The target is an ArsR family transcriptional regulator from Desulfobotulus.

Target sequence: MEKLLAITKALSDANRLRVLMALTERPHLCACHLTEMLGVTGATVSRHMGLLRQAGLVDARKCGKWTHYTLCTGNLKTDTILSWMQVHMPENEVIRADREFIRNRVPEKMACEEGVCASF

Starting binder: SNKLVEIVKEIGKFIEKNFGSPEALEKYIKQLKKQVEGLPPERRKKAKRLIEEAEKSLKKAKDSGDEIYIAEVQEDALLVALLIKN

Folding the sequences together gives this model.
Amino acid sequence: MEKLLAITKALSDANRLRVLMALTERPHLCACHLTEMLGVTGATVSRHMGLLRQAGLVDARKCGKWTHYTLCTGNLKTDTILSWMQVHMPENEVIRADREFIRNRVPEKMACEEGVCASF
Amino acid sequence: SNKLVEIVKEIGKFIEKNFGSPEALEKYIKQLKKQVEGLPPERRKKAKRLIEEAEKSLKKAKDSGDEIYIAEVQEDALLVALLIKN
């Protein structure tokens, strides 16, 4: 029961689905990118990411003073969820805007270095 | 996106309410196996792999009685149901 509840809770929020889709655009994203993309507080992003980590969908890594997040890819659970969500992606303007935001703000290769996650 | 959230909630509640035992899960997996045959090839292959994992965990649940294996089957069943529901 605990695995079912963790994954259903993780997926039962529109902003968490937005985060999962955004994480497909870059190898990793900084908490500051997610804060700006979602328009919420850092504490709120931290709570969202905690739920996604508990479900086994994302990993967190400290890079100096910043936390960076990646998808736990290469496993059947994450691949299935992404495949399911992508059926709706062409019709979702919010997802398209999020992807464009990430592409414009985050380099394709971003080193895990202090200060890499700059505020703009 | 709100539609996706409601689908997840609906399926999660359905599984939680009806499929908490190895016997109930075995019956549900058999139903899902039939339904996955109607999926497009890419999704069907993914769903069949999930069913194989669920069947492994179901055997462990029956052999041990450990709830962790029941939870694994329920998670796999949710993922298959998401692929079917579209």
């Amino acid at each position: 029961m605990e695995k079912l509840l963790a994954i259903t809770k993780a997926l039962s929020d529109a902003n968490r689905l937005r985060v999962l889709m955004a994480l497909t655009e870059r190898p990793h994203l900084c908490a500051c990118h997610l804060t700006e993309m979602l328009g919420v507080t850092g504490a709120t992003v931290s709570r969202h990411m905690g739920l996604l980590r508990q479900a086994g969908l994302v990993d967190a890594r400290k890079c100096g003073k910043w936390t960076h997040y990646t998808l736990c890819t290469g496993n059947l659970k994450t691949d299935t969820i992404l495949s399911w969500m992508q059926v709706h992606m062409p019709e979702n303007e919010v997802i398209r805007a999020d992807r464009e935001f990430i592409r414009n703000r985050v380099p394709e290769k971003m080193a895990c270095e202090e200060g890499v996650c700059a505020s703009f | 996106s709100n539609k996706l959230v409601e689908i997840v909630k609906e399926i999660g509640k359905f599984i939680e309410k009806n499929f908490g035992s190895p016997e109930a899960l075995e019956k549900y997996i058999k139903q899902l196996k039939k339904q996955v045959e109607g999926l497009p090839p890419e999704r069907r292959k993914k769903a069949k792999r999930l069913i194989e994992e669920a069947e492994k965990s179901l055997k462990k649940a029956k052999d041990s009685g450990d709830e962790i294996y029941i939870a694994e089957v329920q998670e796999d069943a949710l993922l298959v149901a998401l692929l079917i529901k579209n």

All structures and binding effects here are model predictions, so experiments might show something different.

## Round 1

Does changing the binder's L to M at position 4 and K to L at position 46 weaken its hold?

No, the predicted hold becomes firmer. In helix 1, M4 keeps leucine's contacts with target L17, W84 and H88 and adds M85, perhaps because methionine reaches farther. In helix 3, L46 touches target D79 but gives up lysine's contacts with T80 and S83. Either mutation could be responsible, and both carry forward.

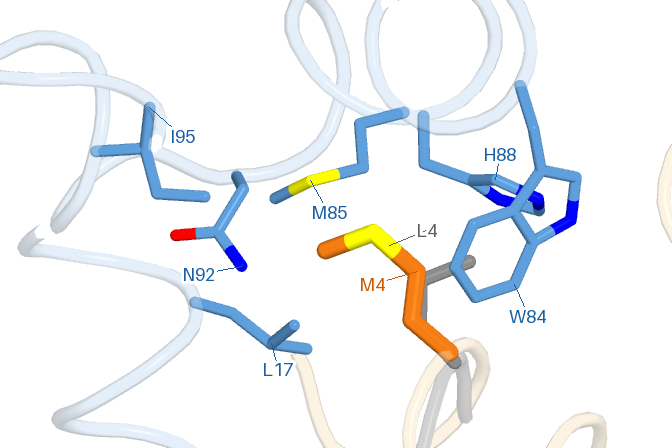
L to M at position 4, with the old side chain gray, the new one orange, and target residues including L17, W84, M85 and H88 blue. Here and below, any dashes link polar atoms that lie close in one sampled model; the discussion ignores those that don't recur across predictions.

## Round 2

Could G to Y at position 12 and L to M at position 78 boost affinity?

No, predicted binding falls sharply. Binder G12, in helix 1, only grazes target L4 and T8, while L78, in helix 4, rests against target L4, I7 and T8. The variant cannot be placed reliably. Tyrosine may need more room than glycine leaves, but that is conjecture.

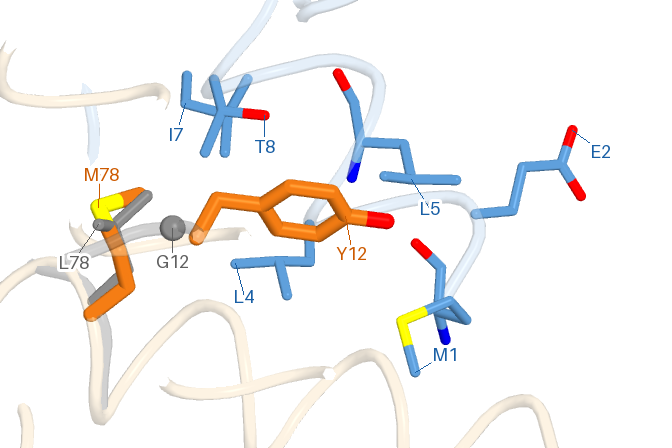
G to Y at position 12 and L to M at position 78, overlaid on the earlier pose near target L4, I7 and T8.

## Round 3

Does a variant with E to K at position 16 and L to P at position 82 outperform the best design so far?

No, it is predicted to perform far worse. In helix 1, K16 loses glutamate's contact with target M1. P82 still meets target W84 and forms a backbone hydrogen bond to H88, but the binder shifts, and its V5 leaves target S12 and D13. Proline lacks a backbone amide hydrogen and may distort helix 4.

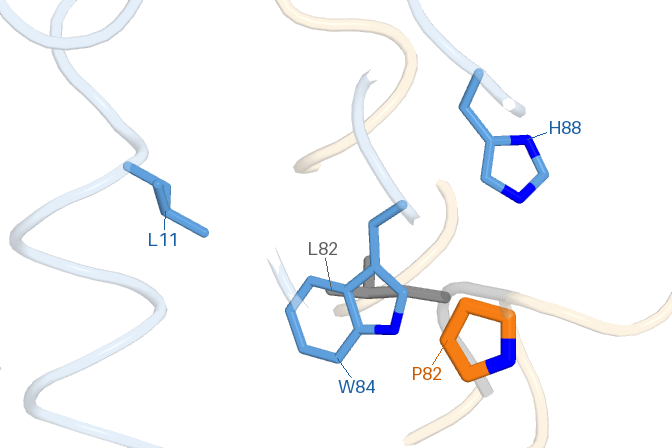
L to P at position 82, with target L11, W84 and H88.

## Round 4

Would L to A at position 50 and L to F at position 82 compromise the hold?

Yes, the modelled loss is large. In helix 3, L50 lies against target L76 and T80, whereas alanine only brushes L76. F82 adds target T80 and I81 to its W84 contact, but the binder moves, and its M4 leaves target L17, M85 and H88. A local gain may thus cost packing elsewhere.

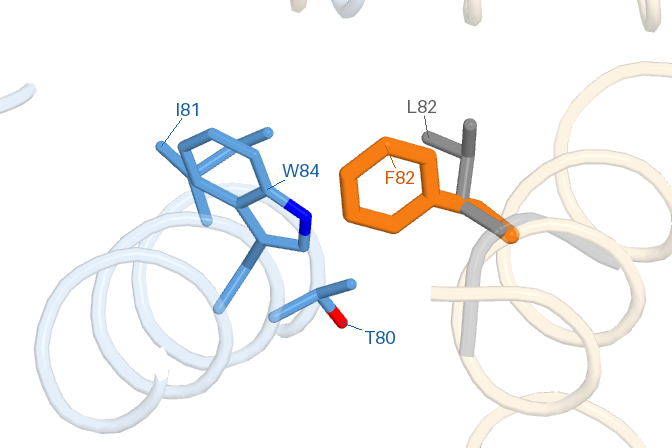
L to F at position 82 near target T80, I81 and W84, with the old binder overlaid on the new pose.

## Round 5

Say we introduce A to E at position 71 and L to F at position 78. Gain, loss, or no real change?

A predicted gain. In helix 4, A71 touches only target K3, while E71 spans M1, E2 and K3. F78 keeps target L4, I7 and T8 and adds L11. The ring plausibly covers this largely hydrophobic surface better, and glutamate may suit the nearby lysine, though their contributions cannot be separated. Both mutations join the best design so far.

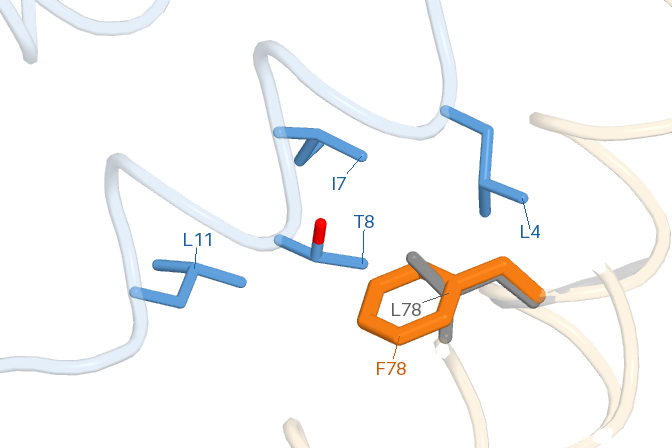
L to F at position 78, with target L4, I7, T8 and L11.

## Round 6

Does changing L to I at position 79 and L to Y at position 82 loosen the binder's grip?

Yes, the computed grip is much weaker. Binder L79 normally sits against target K77, T80 and I81, and L82 meets target W84 through packing and a backbone hydrogen bond. No dependable arrangement emerges for the variant. Isoleucine's branching near the backbone or tyrosine's bulk may spoil the fit.

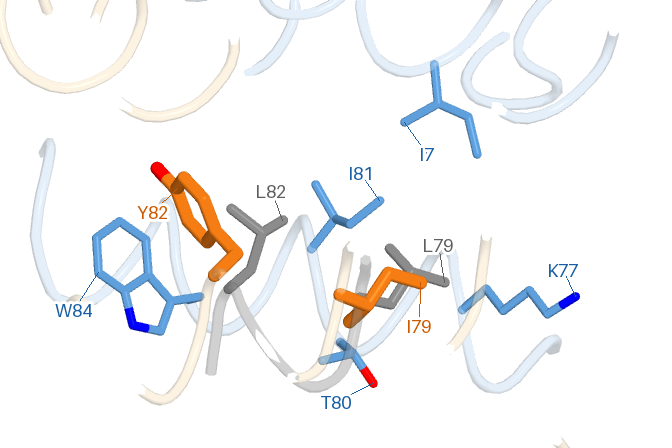
L to I at position 79 and L to Y at position 82, with target K77, T80, I81 and W84.

## Round 7

Could E to Q at position 75 and L to K at position 82 strengthen binding?

No, binding is expected to drop steeply, and the variant's placement is uncertain. Binder E75, in helix 4, forms a salt bridge with target K77 that neutral glutamine cannot reproduce. Lysine brings a charge where leucine lies against target W84. Either change could be costly.

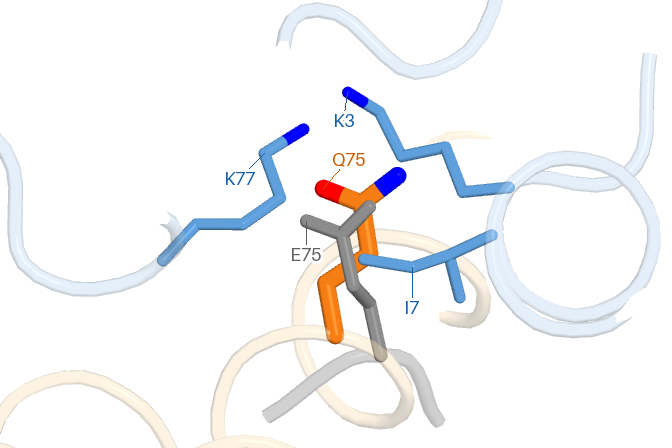
E to Q at position 75, overlaid on the earlier pose near target K3, I7 and K77.

## Round 8

Is a binder with E to Q at position 71 and L to A at position 79 an improvement?

No, it is predicted to underperform. Q71 hydrogen bonds to the backbone of target K3 but loses M1 and E2. A79 retains target T80 while losing K77 and I81. The new hydrogen bond and added contacts elsewhere apparently fail to compensate.

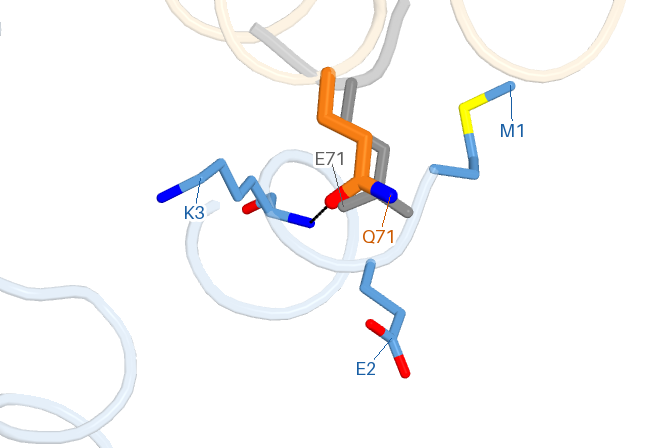
E to Q at position 71, with target M1, E2 and K3.

## Round 9

Would E to L at position 71 and L to N at position 79 undermine the hold?

Yes, severely, according to the prediction. With no trustworthy pose, only the old contacts offer clues. Leucine removes the negative charge beside target K3, and asparagine puts a short polar group where a hydrophobic one meets target K77, T80 and I81. Both may be mismatches.

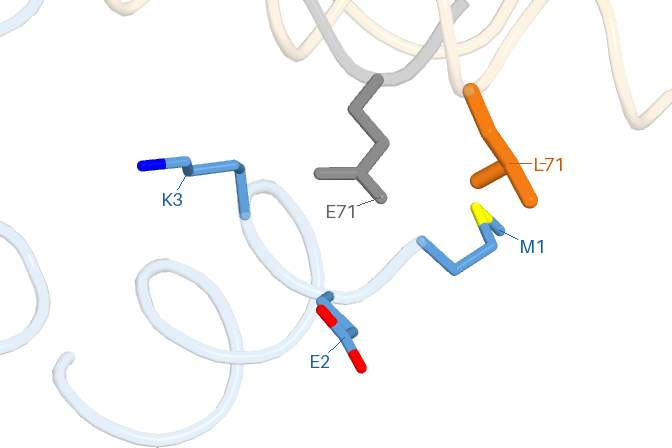
E to L at position 71, with target M1, E2 and K3.

## Round 10

Suppose we change M to Y at position 4 and I to Y at position 15. Does binding rise, fall or stay level?

It falls a long way in the model. Y4 trades target L17 for M89 and hydrogen bonds to the backbone of H88. Y15, also in helix 1, keeps isoleucine's contact with target L4. Elsewhere, binder K3 loses target H88 and binder F78 loses target L11, suggesting that the added bulk disturbs other packing.

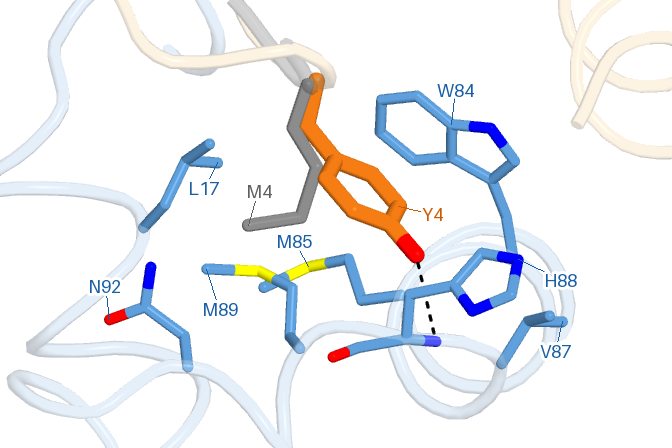
M to Y at position 4, with target L17, W84, M85, H88 and M89.

## Round 11

Does changing R to A at position 43 and N to S at position 86 reduce the hold?

No, the predicted hold is about the same. Binder R43, in helix 3, only skims target S83, W84 and V87, and alanine makes no lasting contact. At the binder's tail, S86 settles against target V87, which asparagine merely brushes. Both positions seem peripheral, and neither mutation is kept.

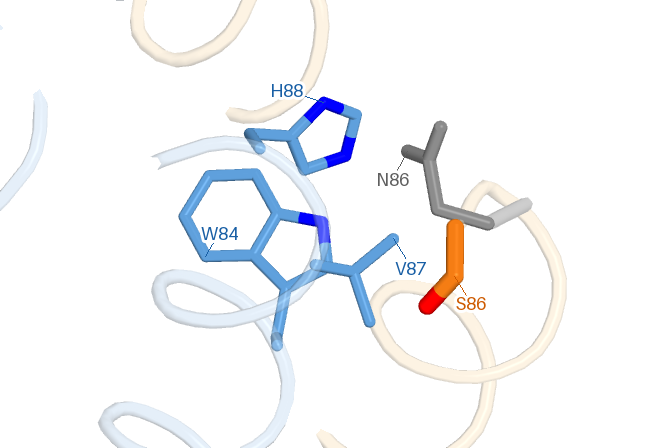
N to S at position 86, with target W84, V87 and H88.

## Round 12

Could F to V at position 78 and L to V at position 79 raise affinity?

No, computed affinity is much lower. V78 retains target I7 but loses L4, T8 and L11, while V79 keeps leucine's partners. Lost coverage at position 78 is a plausible cause, although adjacent valines may also weaken helix 4.

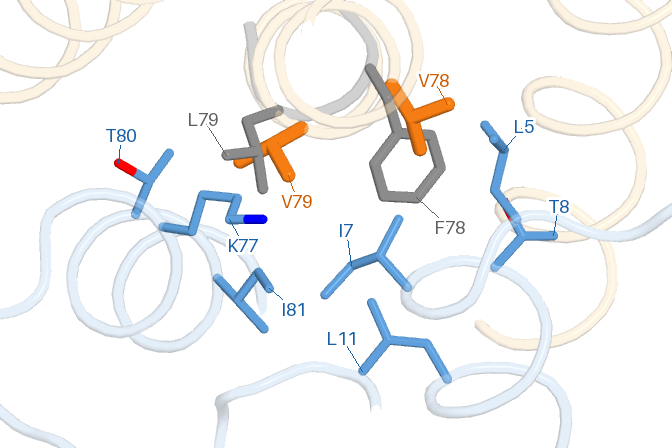
F to V at position 78 and L to V at position 79, with target I7, T8, L11, K77, T80 and I81.

## Round 13

Does the variant with V to Y at position 8 and R to M at position 43 beat the best design so far?

No, it is predicted to fall far behind. In helix 1, Y8 keeps target L11 and W84 but exchanges T8 for L17, while M43 meets target V87. Binder E71 and E75 lose their packing against target K3 and K77, respectively. Tyrosine may be too large for valine's place.

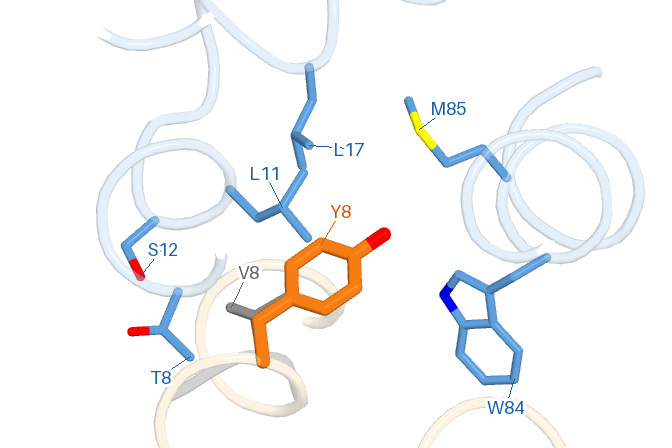
V to Y at position 8, with target T8, L11, L17 and W84.

## Round 14

Would I to V at position 68 and L to D at position 82 impair binding?

Yes, the expected loss is large. In helix 4, V68 loses isoleucine's faint contact with target K3. The binder adopts a different pose, in which D82 leaves target W84, hydrogen bonds to N75 and lies near the like-charged E2. Aspartate probably makes a poor partner for the tryptophan ring.

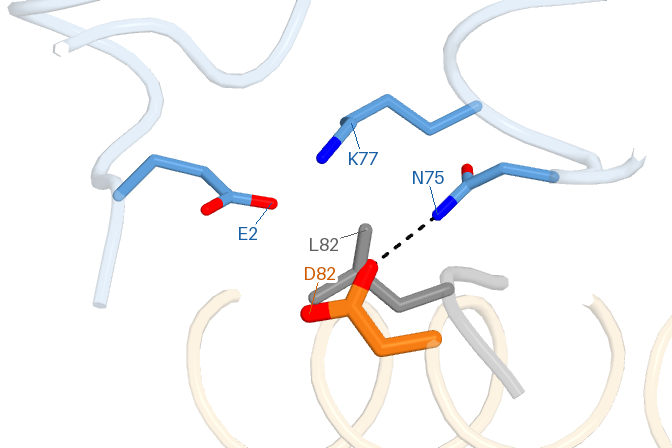
L to D at position 82 near target E2, N75 and K77, with the old binder overlaid on the new pose.

## Round 15

Say we introduce E to I at position 71 and L to F at position 82. What happens to binding?

A large loss is predicted. I71 gives up target M1, E2 and K3 and scarcely reaches L5. F82 still meets target W84, but binder I7 loses that tryptophan and binder M4 loses target H88. As in round 4, phenylalanine here accompanies disrupted helix 1 contacts, though neither round isolates it.

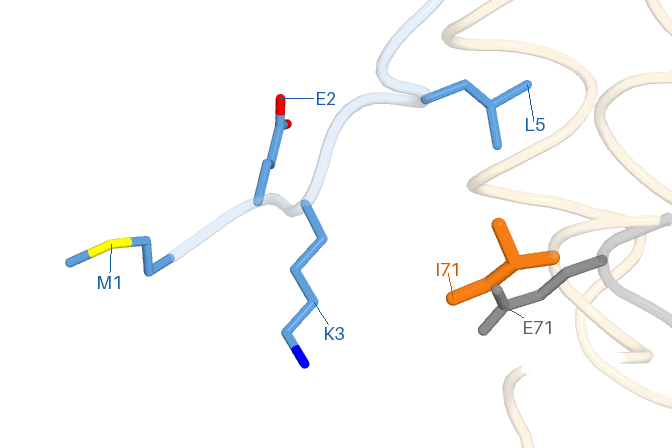
E to I at position 71, with target M1, E2, K3 and L5.

## Round 16

Does changing E to W at position 72 and L to Y at position 79 weaken the hold?

Yes, the modelled hold is reduced. In helix 4, W72 touches target K3 just as glutamate does, and Y79 adds target I7 to leucine's partners. However, binder E75 stops packing against target K77, which may outweigh the added contact.

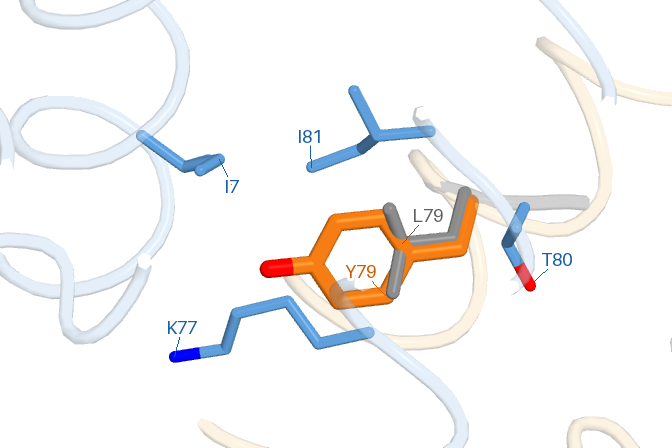
L to Y at position 79, with target I7, K77, T80 and I81.

## Round 17

Could E to K at position 71 and E to D at position 75 tighten binding?

No, predicted binding weakens. K71 touches target K3 and L4 but loses M1 and E2. D75 meets target I7 instead of K3 and K77, and the salt bridge disappears. Aspartate may be too short despite its matching charge, and lysine may sit poorly beside target K3.

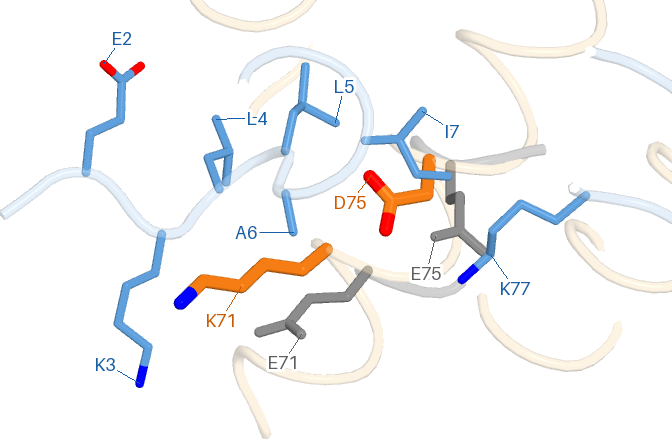
E to K at position 71 and E to D at position 75, with target E2, K3, L4, I7 and K77.

## What the target wants

The best design overall comes from round 5 and is predicted to bind far better than the start. It carries L to M at position 4, K to L at position 46, A to E at position 71 and L to F at position 78.

Final binder: SNKMVEIVKEIGKFIEKNFGSPEALEKYIKQLKKQVEGLPPERRKLAKRLIEEAEKSLKKAKDSGDEIYIEEVQEDAFLVALLIKN

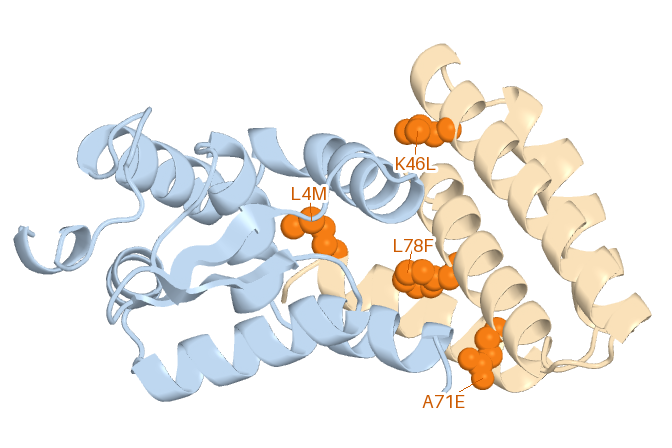
The final complex, with the target pale blue, the binder pale orange and side chains that differ from the start as orange spheres.

The predictions favor closely fitted hydrophobic side chains on binder helices 1 and 4. In helix 1, that means flexible M4 against target L17, W84, M85 and H88, and compact V8 against target T8, L11 and W84. In helix 4, it means aromatic F78 across target L4, I7, T8 and L11, leucine at position 79 against target K77, T80 and I81, and leucine at position 82 against target W84.

Beside this patch, the predictions favor glutamate at position 71, by the target's N terminus, and at position 75, within salt-bridge reach of target K77. Binder positions 43 and 86 appear to tolerate small residues.

The changes to avoid are replacing binder L79, L82 or either of those glutamates, shrinking F78, and crowding the contact face of helix 1 with tyrosine. Every variant with such a change has weaker predicted binding, but the mutations always come in pairs, so each single-position preference remains an inference.